# Antibody variants against a SnoaL-like domain-containing protein

A helix-borne tryptophan, set among aromatic side chains from neighbouring strands, distinguished the binding site on this SnoaL-like domain-containing protein. The binder was an antibody Fv. All complexes were modelled, so the structures and outcomes were predictions rather than measurements.

Target sequence: MNLRKLLFLCLLLPAGNKIAADNKPVEETIIALERAAMDRWAKGDPDGFIELSTDDVVYIDPFLEQKFEGIDQLKELYETIRGKVEIDRYEFIRPVVQAAGGCAVLTYNFISYYKEEVHKWNCTEVYRLETSGKWKIIHTHWSLVKPLK

Starting binder: VH: EVQLVESGGGLVQPGGSLRLSCAASGFIFKFFTLNWVRQAPGKGLEWVGEIRDILKSYTTHYAESVKGRFTISRDDSKNSLYLQMNSLKTEDTAVYYCAREPEPYFAFSGLKERPFPWGQGTTVTVSS VL: DIVMTQTPLSLSVTPGQPASISCKSSQSLLDEDGYTEMNWVLQKPGQSPQRLIYEVSKRASGVPDRFSGSGSGTDFTLKISRVEAEDVGVYYCMQSLEGLTFGQGTKLEIK

A model of the two together, with the target as the first chain:
């Protein structure tokens, strides 16, 4: 039996029954990738997230009336704030990764601090394992945590 | 450096028309809301209207005093904002400023600064 | 339309003394994202307007720390702890929630 055919068949099989038990190595990898990109963002460098994103990335946040499709729109948007973002510290709260079949969904609550400012958000990032063997972002979604008053 | 330069002001008779331009540089124009603000001689600042950015679908809003007579437009390929003024009245005599609203809010981000730049103004005089 | 009501309309201050300007909005300036869209703008003689304070109390770049903004709900205040000759001009409160609406202006003069 051809090993390439066996590998191809494994990729075609339903992935449901085993994936939840083996999340830890993928979870650690995904969280590390997100943290590395956020560390650059916090110092005003959006290229961490741009490099981590695919060419066909989809981006949604509460300030867009329509989603962005493709890295070019995201690059243009992030250029408006290159060098202008500063985060003194931030927290990924309860980060969880749910992985299946070369796809990983990262969710977390987010708090960032800048001087007296506190910004609270919720994030969903969808990563795909690319043929290169690298995990990359295919979808980013932010929602705002509204203050009680 | 962010620059906003108004032009097209001048003397015009009541009932006439005039088109103002605001040439912008130093920022990615399509992501910023732009405003026209005017100041009659010896008076305070009065908002004329806005045109929103690509993030807000380019919608426009006008002060009641100019609604139906003035039209705001933009050409993002030319980094230019326009004000078409029709049916001009002597009350429209003013210095007209363009002003750029600050950088859009991003998820998860604070900004070191959020400048609100204004141009130098162009003078419109509506007189018989 | 949001109405901004500013007091006083004129202020004559001895150099080195404090000044205070009040502004009331006709409605809350809190946007859906939790930001209060309240600003203070200065127009010095012969110059274009420039923003001093945004989000109630945040100083714009290059604005001296003798300028401070405060307020909550619909009541806002600009304070200058020690007025200097360069502070002369007209001060406007400005809402930026729905278009831009200005108070009537406060002319600050040196005695």
């Amino acid at each position: 039996m051809n090993l390439r055919k066996l590998l191809f068949l494994c990729l075609l099989l339903p992935a449901g029954n085993k994936i939840a038990a083996d999340n830890k190595p993928v979870e650690e990898t995904i969280i590390a990738l997100e943290r590395a990109a956020m560390d650059r963002w916090a110092k005003g460098d959006p290229d961490g997230f741009i490099e981590l994103s695919t060419d066909d990335v989809v981006y949604i946040d509460p300030f867009l009336e329509q989603k962005f499709e493709g890295i070019d729109q995201l690059k243009e948007l992030y250029e408006t704030i290159r060098g202008k973002v500063e985060i003194d510290r931030y927290e990924f709260i309860r980060p969880v990764v749910q992985a299946a079949g070369g796809c990983a969904v990262l969710t977390y609550n987010f708090i960032s601090y800048y001087k007296e400012e506190v910004h609270k958000w919720n994030c969903t990032e969808v990563y795909r394992l690319e043929t290169s063997g690298k995990w990359k972002i295919i979808h980013t979604h932010w929602s705002l945590v509204k203050p009680l008053k | 450096e962010v620059q906003l330069v108004e032009s097209g002001g001048g003397l015009v008779q009541p009932g006439g028309s005039l088109r103002l331009s605001c040439a912008a540089s130093g920022f990615i124009f399509k992501f910023f809301t732009l405003n026209w603000v005017r100041q009659a001689p010896g008076k305070g600042l009065e908002w004329v209207g806005e045109i929103r950015d690509i993030l807000k679908s380019y919608t426009t809003h006008y002060a009641e005093s100019v609604k139906g007579r003035f039209t705001i437009s933009r050409d993002d390929s030319k980094n230019s904002l326009y004000l078409q003024m029709n049916s001009l009245k002597t009350e429209d005599t003013a210095v007209y400023y363009c002003a750029r609203e600050p950088e859009p809010y991003f998820a998860f981000s604070g900004l070191k600064e959020r400048p609100f730049p204004w141009g130098q103004g162009t003078t419109v005089t509506v007189s018989s | 339309d949001i109405v901004m009501t500013q007091t006083p309309l004129s202020l004559s201050v001895t150099p080195g003394q404090p000044a205070s300007i009040s502004c009331k909005s006709s409605q809350s300036l809190l946007d859906e994202d939790g930001y209060t869209e309240m600003n203070w703008v200065l127009q010095k003689p012969g110059q274009s307007p420039q923003r001093l304070i945004y989000e109630v109390s945040k100083r714009a770049s290059g604005v001296p720390d003798r300028f401070s903004g405060s307020g909550s709900g619909t009541d806002f205040t600009l304070k200058i702890s020690r007025v200097e000759a360069e502070d002369v001009g007209v001060y406007y409160c400005m809402q930026s929630l729905e278009g831009l609406t200005f108070g009537q202006g406060t002319k600050l003069e040196i005695k």

Binder residues carry H: (heavy) or L: (light) and are numbered sequentially along each chain. Target residues have no prefix. Each step was compared with the parent sequence, the best design up to then.

## Step 1. H:105 and H:108

The swaps were Y to R at position H:105, which lay against F63, and F to A at H:108, which touched M38, W41, F110, W121 and W142. Their effect on binding was evaluated, and the predicted call was strongly favorable. Both were carried forward.

H:R105 stayed on F63, while backbone hydrogen bonds formed from H:A108 to W41 and H:A107 to D61. Less bulk may have let the loop settle, although neither swap was tested alone.

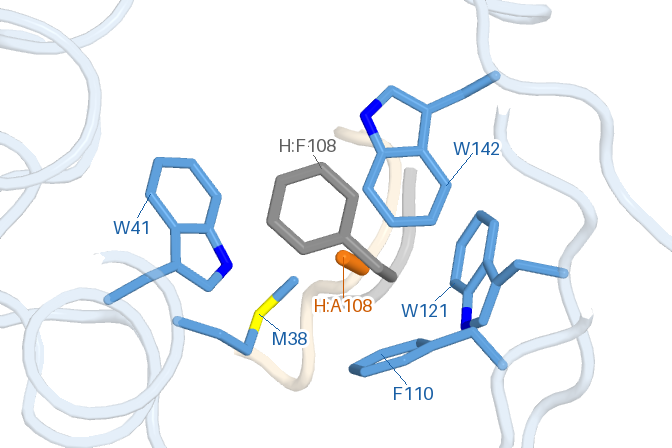
F to A at H:108 near W41, F110 and W142, with the old side chain gray, the new one orange and target residues blue. Each close-up shows one of several predicted models, with close polar atoms joined by dashes; some don't hold up in repeat predictions, and the text doesn't count them.

## Step 2. H:106, H:107 and L:56

This step combined F to L at position H:106, A to M at H:107 and V to A at L:56. The phenylalanine had touched L77, Y78 and I81, the alanine D61, W121 and W142, and the valine nothing consistently. With these swaps, the modelled binder appeared to bind less tightly, and the parent sequence stood.

H:L106 kept the same neighbours. H:M107 reached M38 and bonded to W41, while H:A108 lost its own W41 bond, suggesting that methionine displaced the loop.

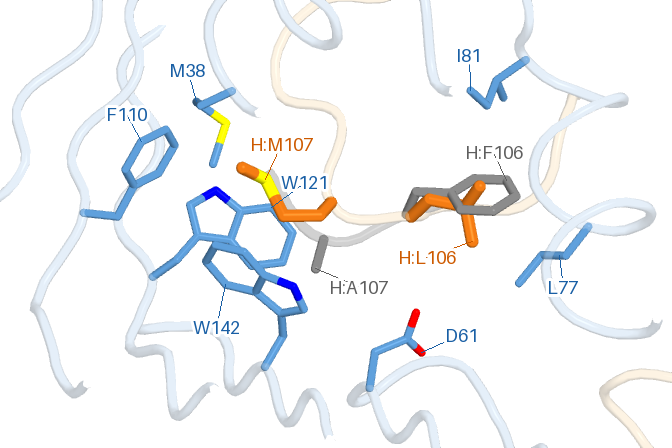
A to M at H:107 and F to L at H:106, near M38, L77 and W121.

## Step 3. H:107 and L:34

A to I at position H:107, against W121 and W142, accompanied G to K at L:34, which grazed P147. Introducing them lowered the predicted affinity, and neither was kept.

L:K34 rested on P147 and H:I107 retained both tryptophans, but the backbone bonds to D61 and W41 disappeared. Isoleucine was probably too bulky here.

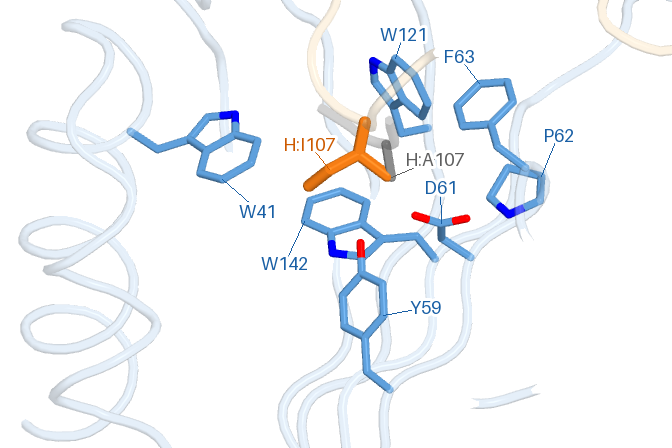
A to I at H:107, near D61, W121 and W142.

## Step 4. H:28, H:106 and L:35

The swaps were I to R at position H:28 (on E79 and T80), F to W at H:106 (on L77, Y78 and I81) and Y to N at L:35 (on F63). The computed call on binding was strongly unfavorable.

H:R28 kept its partners, but L:N35 left F63. H:W106 additionally reached W41 and Y59, while the loop's backbone bonds to D61 and W41 broke. Crowding and lost aromatic packing could both have contributed.

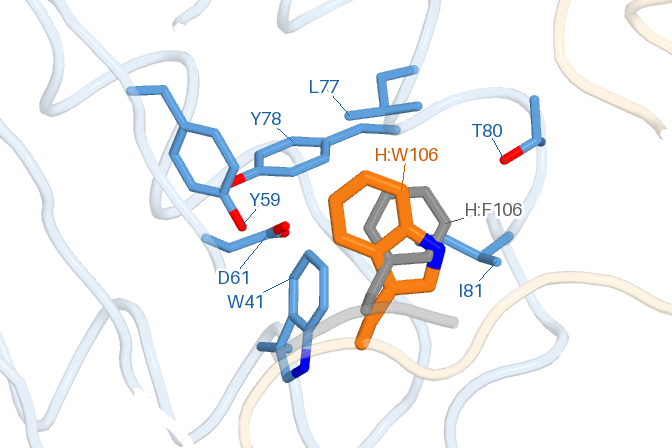
F to W at H:106, near W41, Y59 and Y78.

## Step 5. H:32, H:52 and H:56

F to L at position H:32 came with R to M at H:52 and K to I at H:56. The phenylalanine had touched T80, while the arginine brushed E65 and the lysine lay against it. With these swaps, predicted binding was far weaker.

H:L32 and H:M52 made no lasting contact, and H:I56 only skimmed E65. Removing positive charge beside that glutamate was a plausible cost.

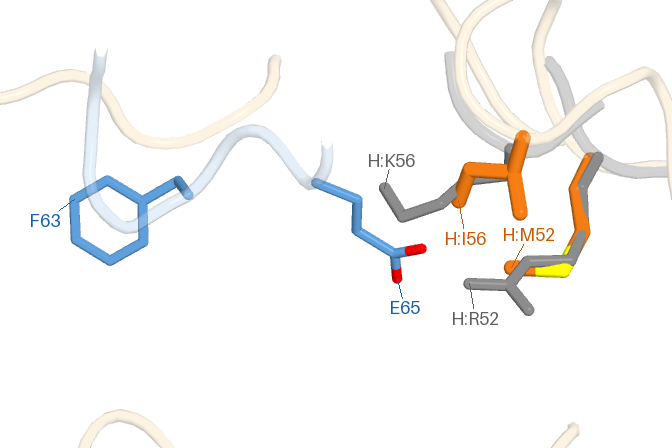
K to I at H:56 and R to M at H:52, near F63 and E65.

## Step 6. H:31 and H:105

F to K at position H:31, which covered E76, L77 and T80, was paired with R to L at H:105, on F63. Introducing them sharply lowered the expected affinity.

The variant could not be placed reliably on the target, so its contacts offered no explanation.

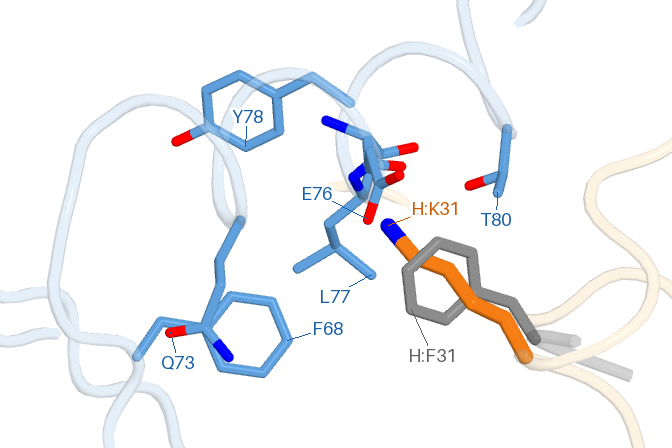
F to K at H:31, laid onto the parent's pose near E76, L77 and T80.

## Step 7. H:106 and L:33

The swaps were F to L at position H:106, against L77, Y78 and I81, and D to F at L:33, against F63. The predicted call was favorable, and both entered the parent sequence.

H:L106 held L77 and Y78, and L:F33 met F63 and L144. That hydrophobic patch probably suited a ring better than a carboxylate. The same leucine had appeared in step 2, so its companions evidently mattered.

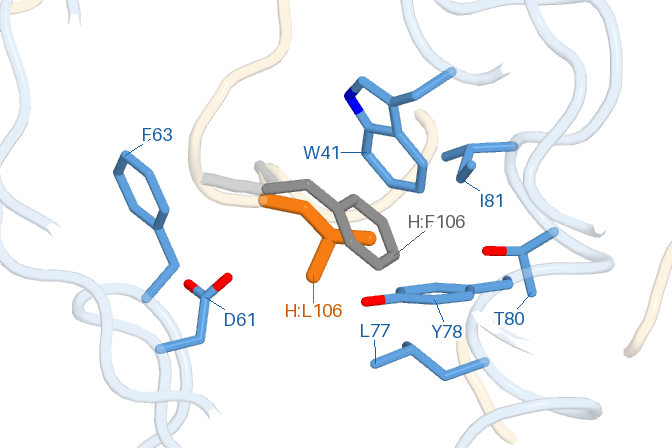
F to L at H:106, near L77, Y78 and I81.

## Step 8. H:104 and L:33

P to Y at position H:104, which brushed L77, T80 and I81, joined F to L at L:33, on F63 and L144. With this pair, the modelled binder appeared to bind less tightly.

H:Y104 met L64 and L:L33 kept its partners, but L:E32 lost a backbone bond to K146. Losing either proline's rigidity or phenylalanine's broad face might have been responsible.

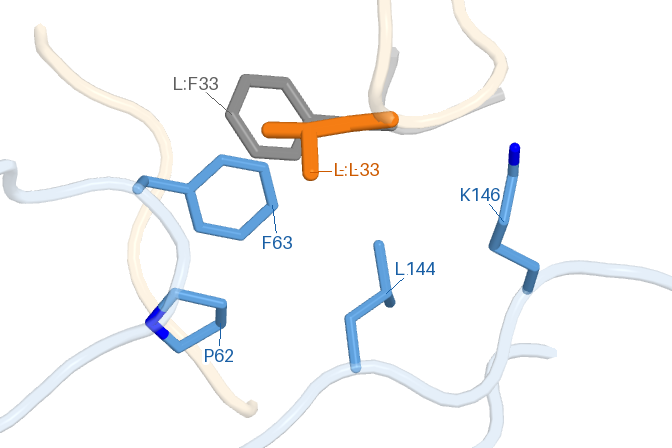
F to L at L:33, near F63 and L144.

## Step 9. H:106 and L:58

L to Q at position H:106, on L77 and Y78, came with K to R at L:58, salt-bridged to E117. Introducing them kept the predicted affinity about level, and the parent sequence was retained.

Arginine preserved the bridge, and H:Q106 shifted to I81. Position H:106 apparently tolerated a polar side chain of moderate size.

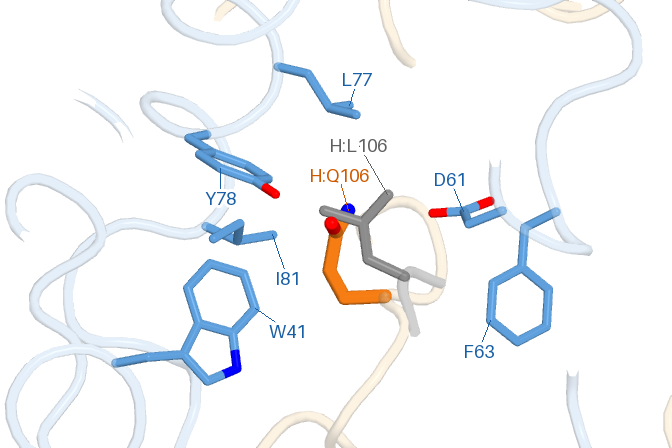
L to Q at H:106, near L77, Y78 and I81.

## Step 10. H:34, H:101 and H:110

The swaps were L to M at position H:34, E to G at H:101 and G to P at H:110. Only H:G110 had steadily engaged the target, bonding backbone to backbone with E86. The computed call was favorable, and all three were carried forward.

H:P110 kept that bond and added packing against I87 and Y114, while H:K112 gained a salt bridge to E86. Proline may also have stiffened the loop. The other swaps remained out of contact but could have acted indirectly.

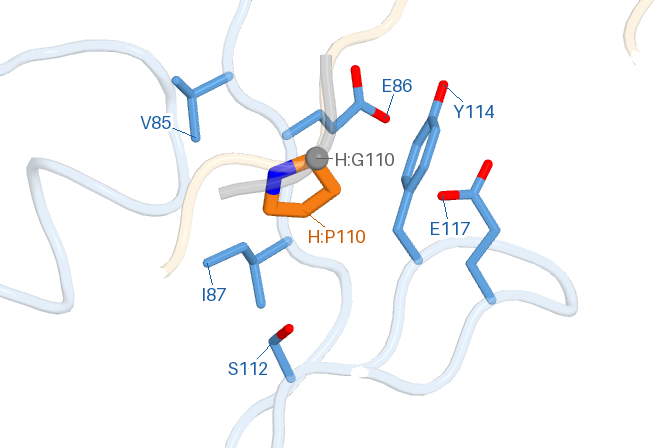
G to P at H:110, near E86, I87 and Y114.

## Step 11. H:109, H:110 and L:33

This step combined S to D at position H:109 (grazing W41, I81 and V85), P to G at H:110 (on I87 and Y114) and F to Y at L:33 (on F63 and L144). With them, the binder was predicted to bind less tightly.

L:Y33 kept its neighbours, but the proline's packing and the E86 salt bridge vanished. Those losses, or a charge in largely nonpolar surroundings, could have explained the decline.

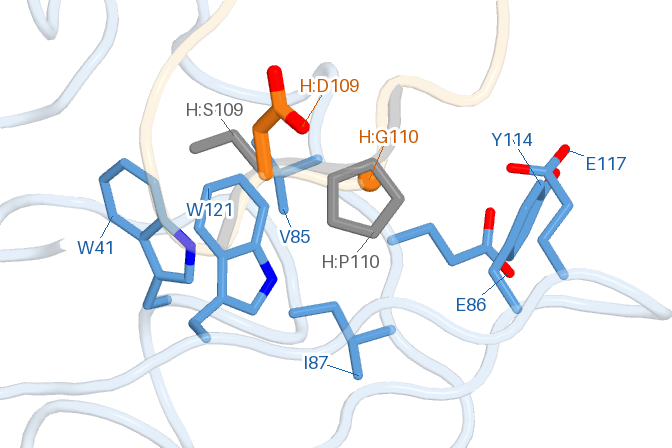
P to G at H:110 and S to D at H:109, near W41, I87 and Y114.

## Step 12. H:31 and H:109

F to V at position H:31, on E76, L77 and T80, accompanied S to L at H:109, in light contact with W41, I81 and V85. Introducing them greatly lowered the computed affinity.

H:L109 packed against those neighbours, but H:V31 retained only T80. Together with step 6, this suggested that the helix favored a broad ring at H:31, although crowding by leucine remained possible.

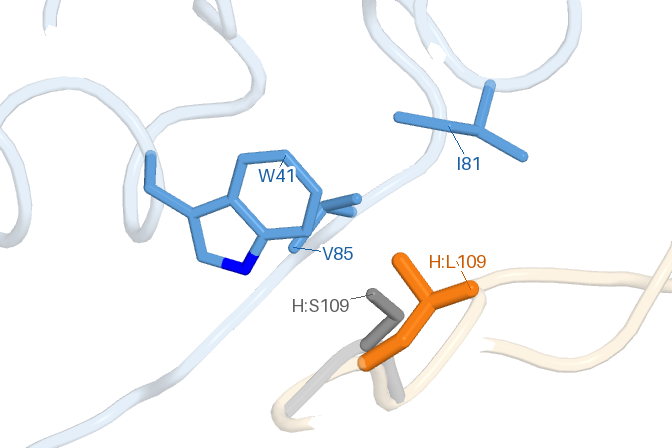
S to L at H:109, near W41, I81 and V85.

## Step 13. H:107 and H:109

The swaps were A to E at position H:107, which engaged D61, W121 and W142, and S to D at H:109, loosely beside W41, I81 and V85. The predicted call was unfavorable.

H:E107 hydrogen-bonded to W142 and H:D109 to W41, but the loop's backbone bonds to D61 and W41 were lost. The new bonds probably did not repay the cost of stripping water from the carboxylates.

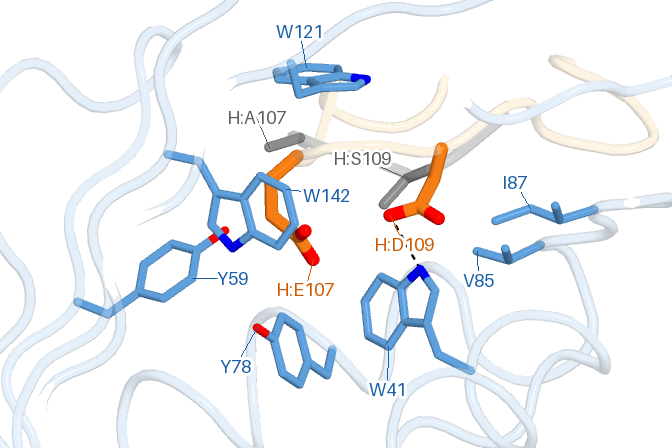
A to E at H:107 and S to D at H:109, near W41, Y59 and W142.

## Step 14. H:108 and L:36

A to F at position H:108, which engaged W41, F110 and W142, came with T to I at L:36, which had no stable contact. With both, the modelled binder appeared to bind less tightly.

L:I36 stayed off the target. H:F108 touched more residues, but its backbone bond moved from W41 to S112, and H:K112 lost its E86 salt bridge. As in step 1, the loop seemed to sit better with alanine.

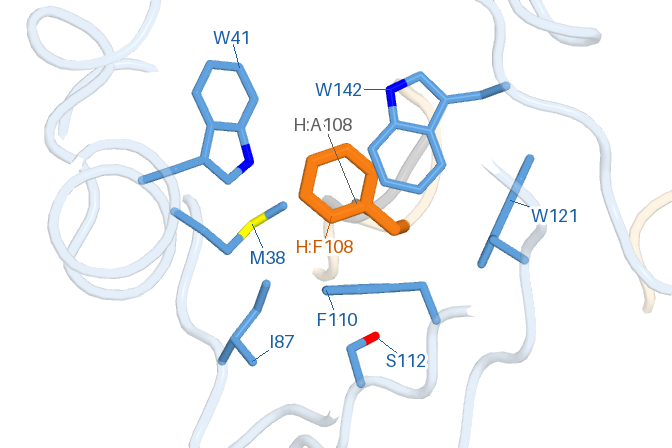
A to F at H:108, near W41, F110 and S112.

## Step 15. H:28 and H:106

I to N at position H:28, on E79 and T80, joined L to I at H:106, on L64, L77, Y78 and I81. Introducing them left the predicted affinity about the same, and neither was adopted.

H:N28 only brushed the helix, and H:I106 traded L64 for W41. Either both positions were tolerant or their effects cancelled.

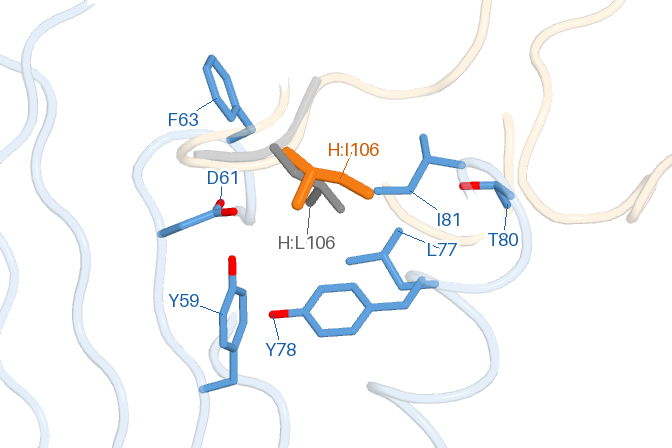
L to I at H:106, near L77, Y78 and I81.

## What the predictions favored

The best design came from step 10 and ranked far above the start, with a confidently modelled interface. It carried H:M34, H:G101, H:R105, H:L106, H:A108, H:P110 and L:F33.

Final binder: VH: EVQLVESGGGLVQPGGSLRLSCAASGFIFKFFTMNWVRQAPGKGLEWVGEIRDILKSYTTHYAESVKGRFTISRDDSKNSLYLQMNSLKTEDTAVYYCARGPEPRLAASPLKERPFPWGQGTTVTVSS VL: DIVMTQTPLSLSVTPGQPASISCKSSQSLLDEFGYTEMNWVLQKPGQSPQRLIYEVSKRASGVPDRFSGSGSGTDFTLKISRVEAEDVGVYYCMQSLEGLTFGQGTKLEIK

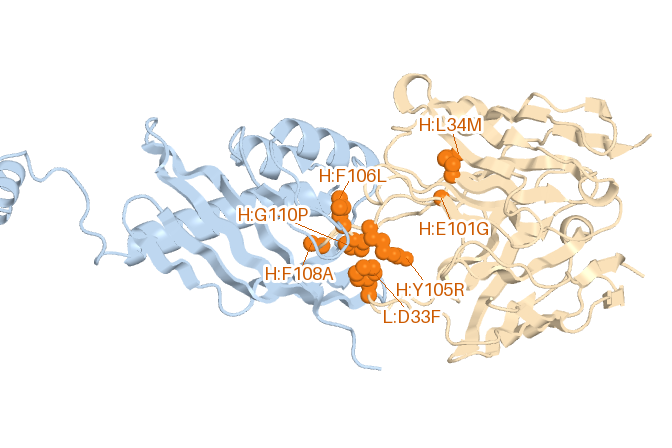
The final complex, with the target pale blue, the binder pale orange and side chains that differ from the start as orange spheres.

Because swaps came in groups, each positional preference was an inference. The heavy chain's third loop carried the core of the interface. There the predictions favored alanines at H:107 and H:108, with backbone bonds to D61 and W41, a medium-sized side chain at H:106, and proline at H:110 against I87 and Y114.

Around that core, they favored aromatic rings at H:31 on the helix and at L:33 and L:35 by F63, where H:R105 also rested. Complementary charges paired H:K30 with E76, H:E103 with K84, H:K112 with E86 and L:K58 with E117.

The predictions argued against bulk at H:107 or H:108, tryptophan at H:106, acids at H:107 or H:109, losing the H:31 ring, and removing the positive charges beside E65.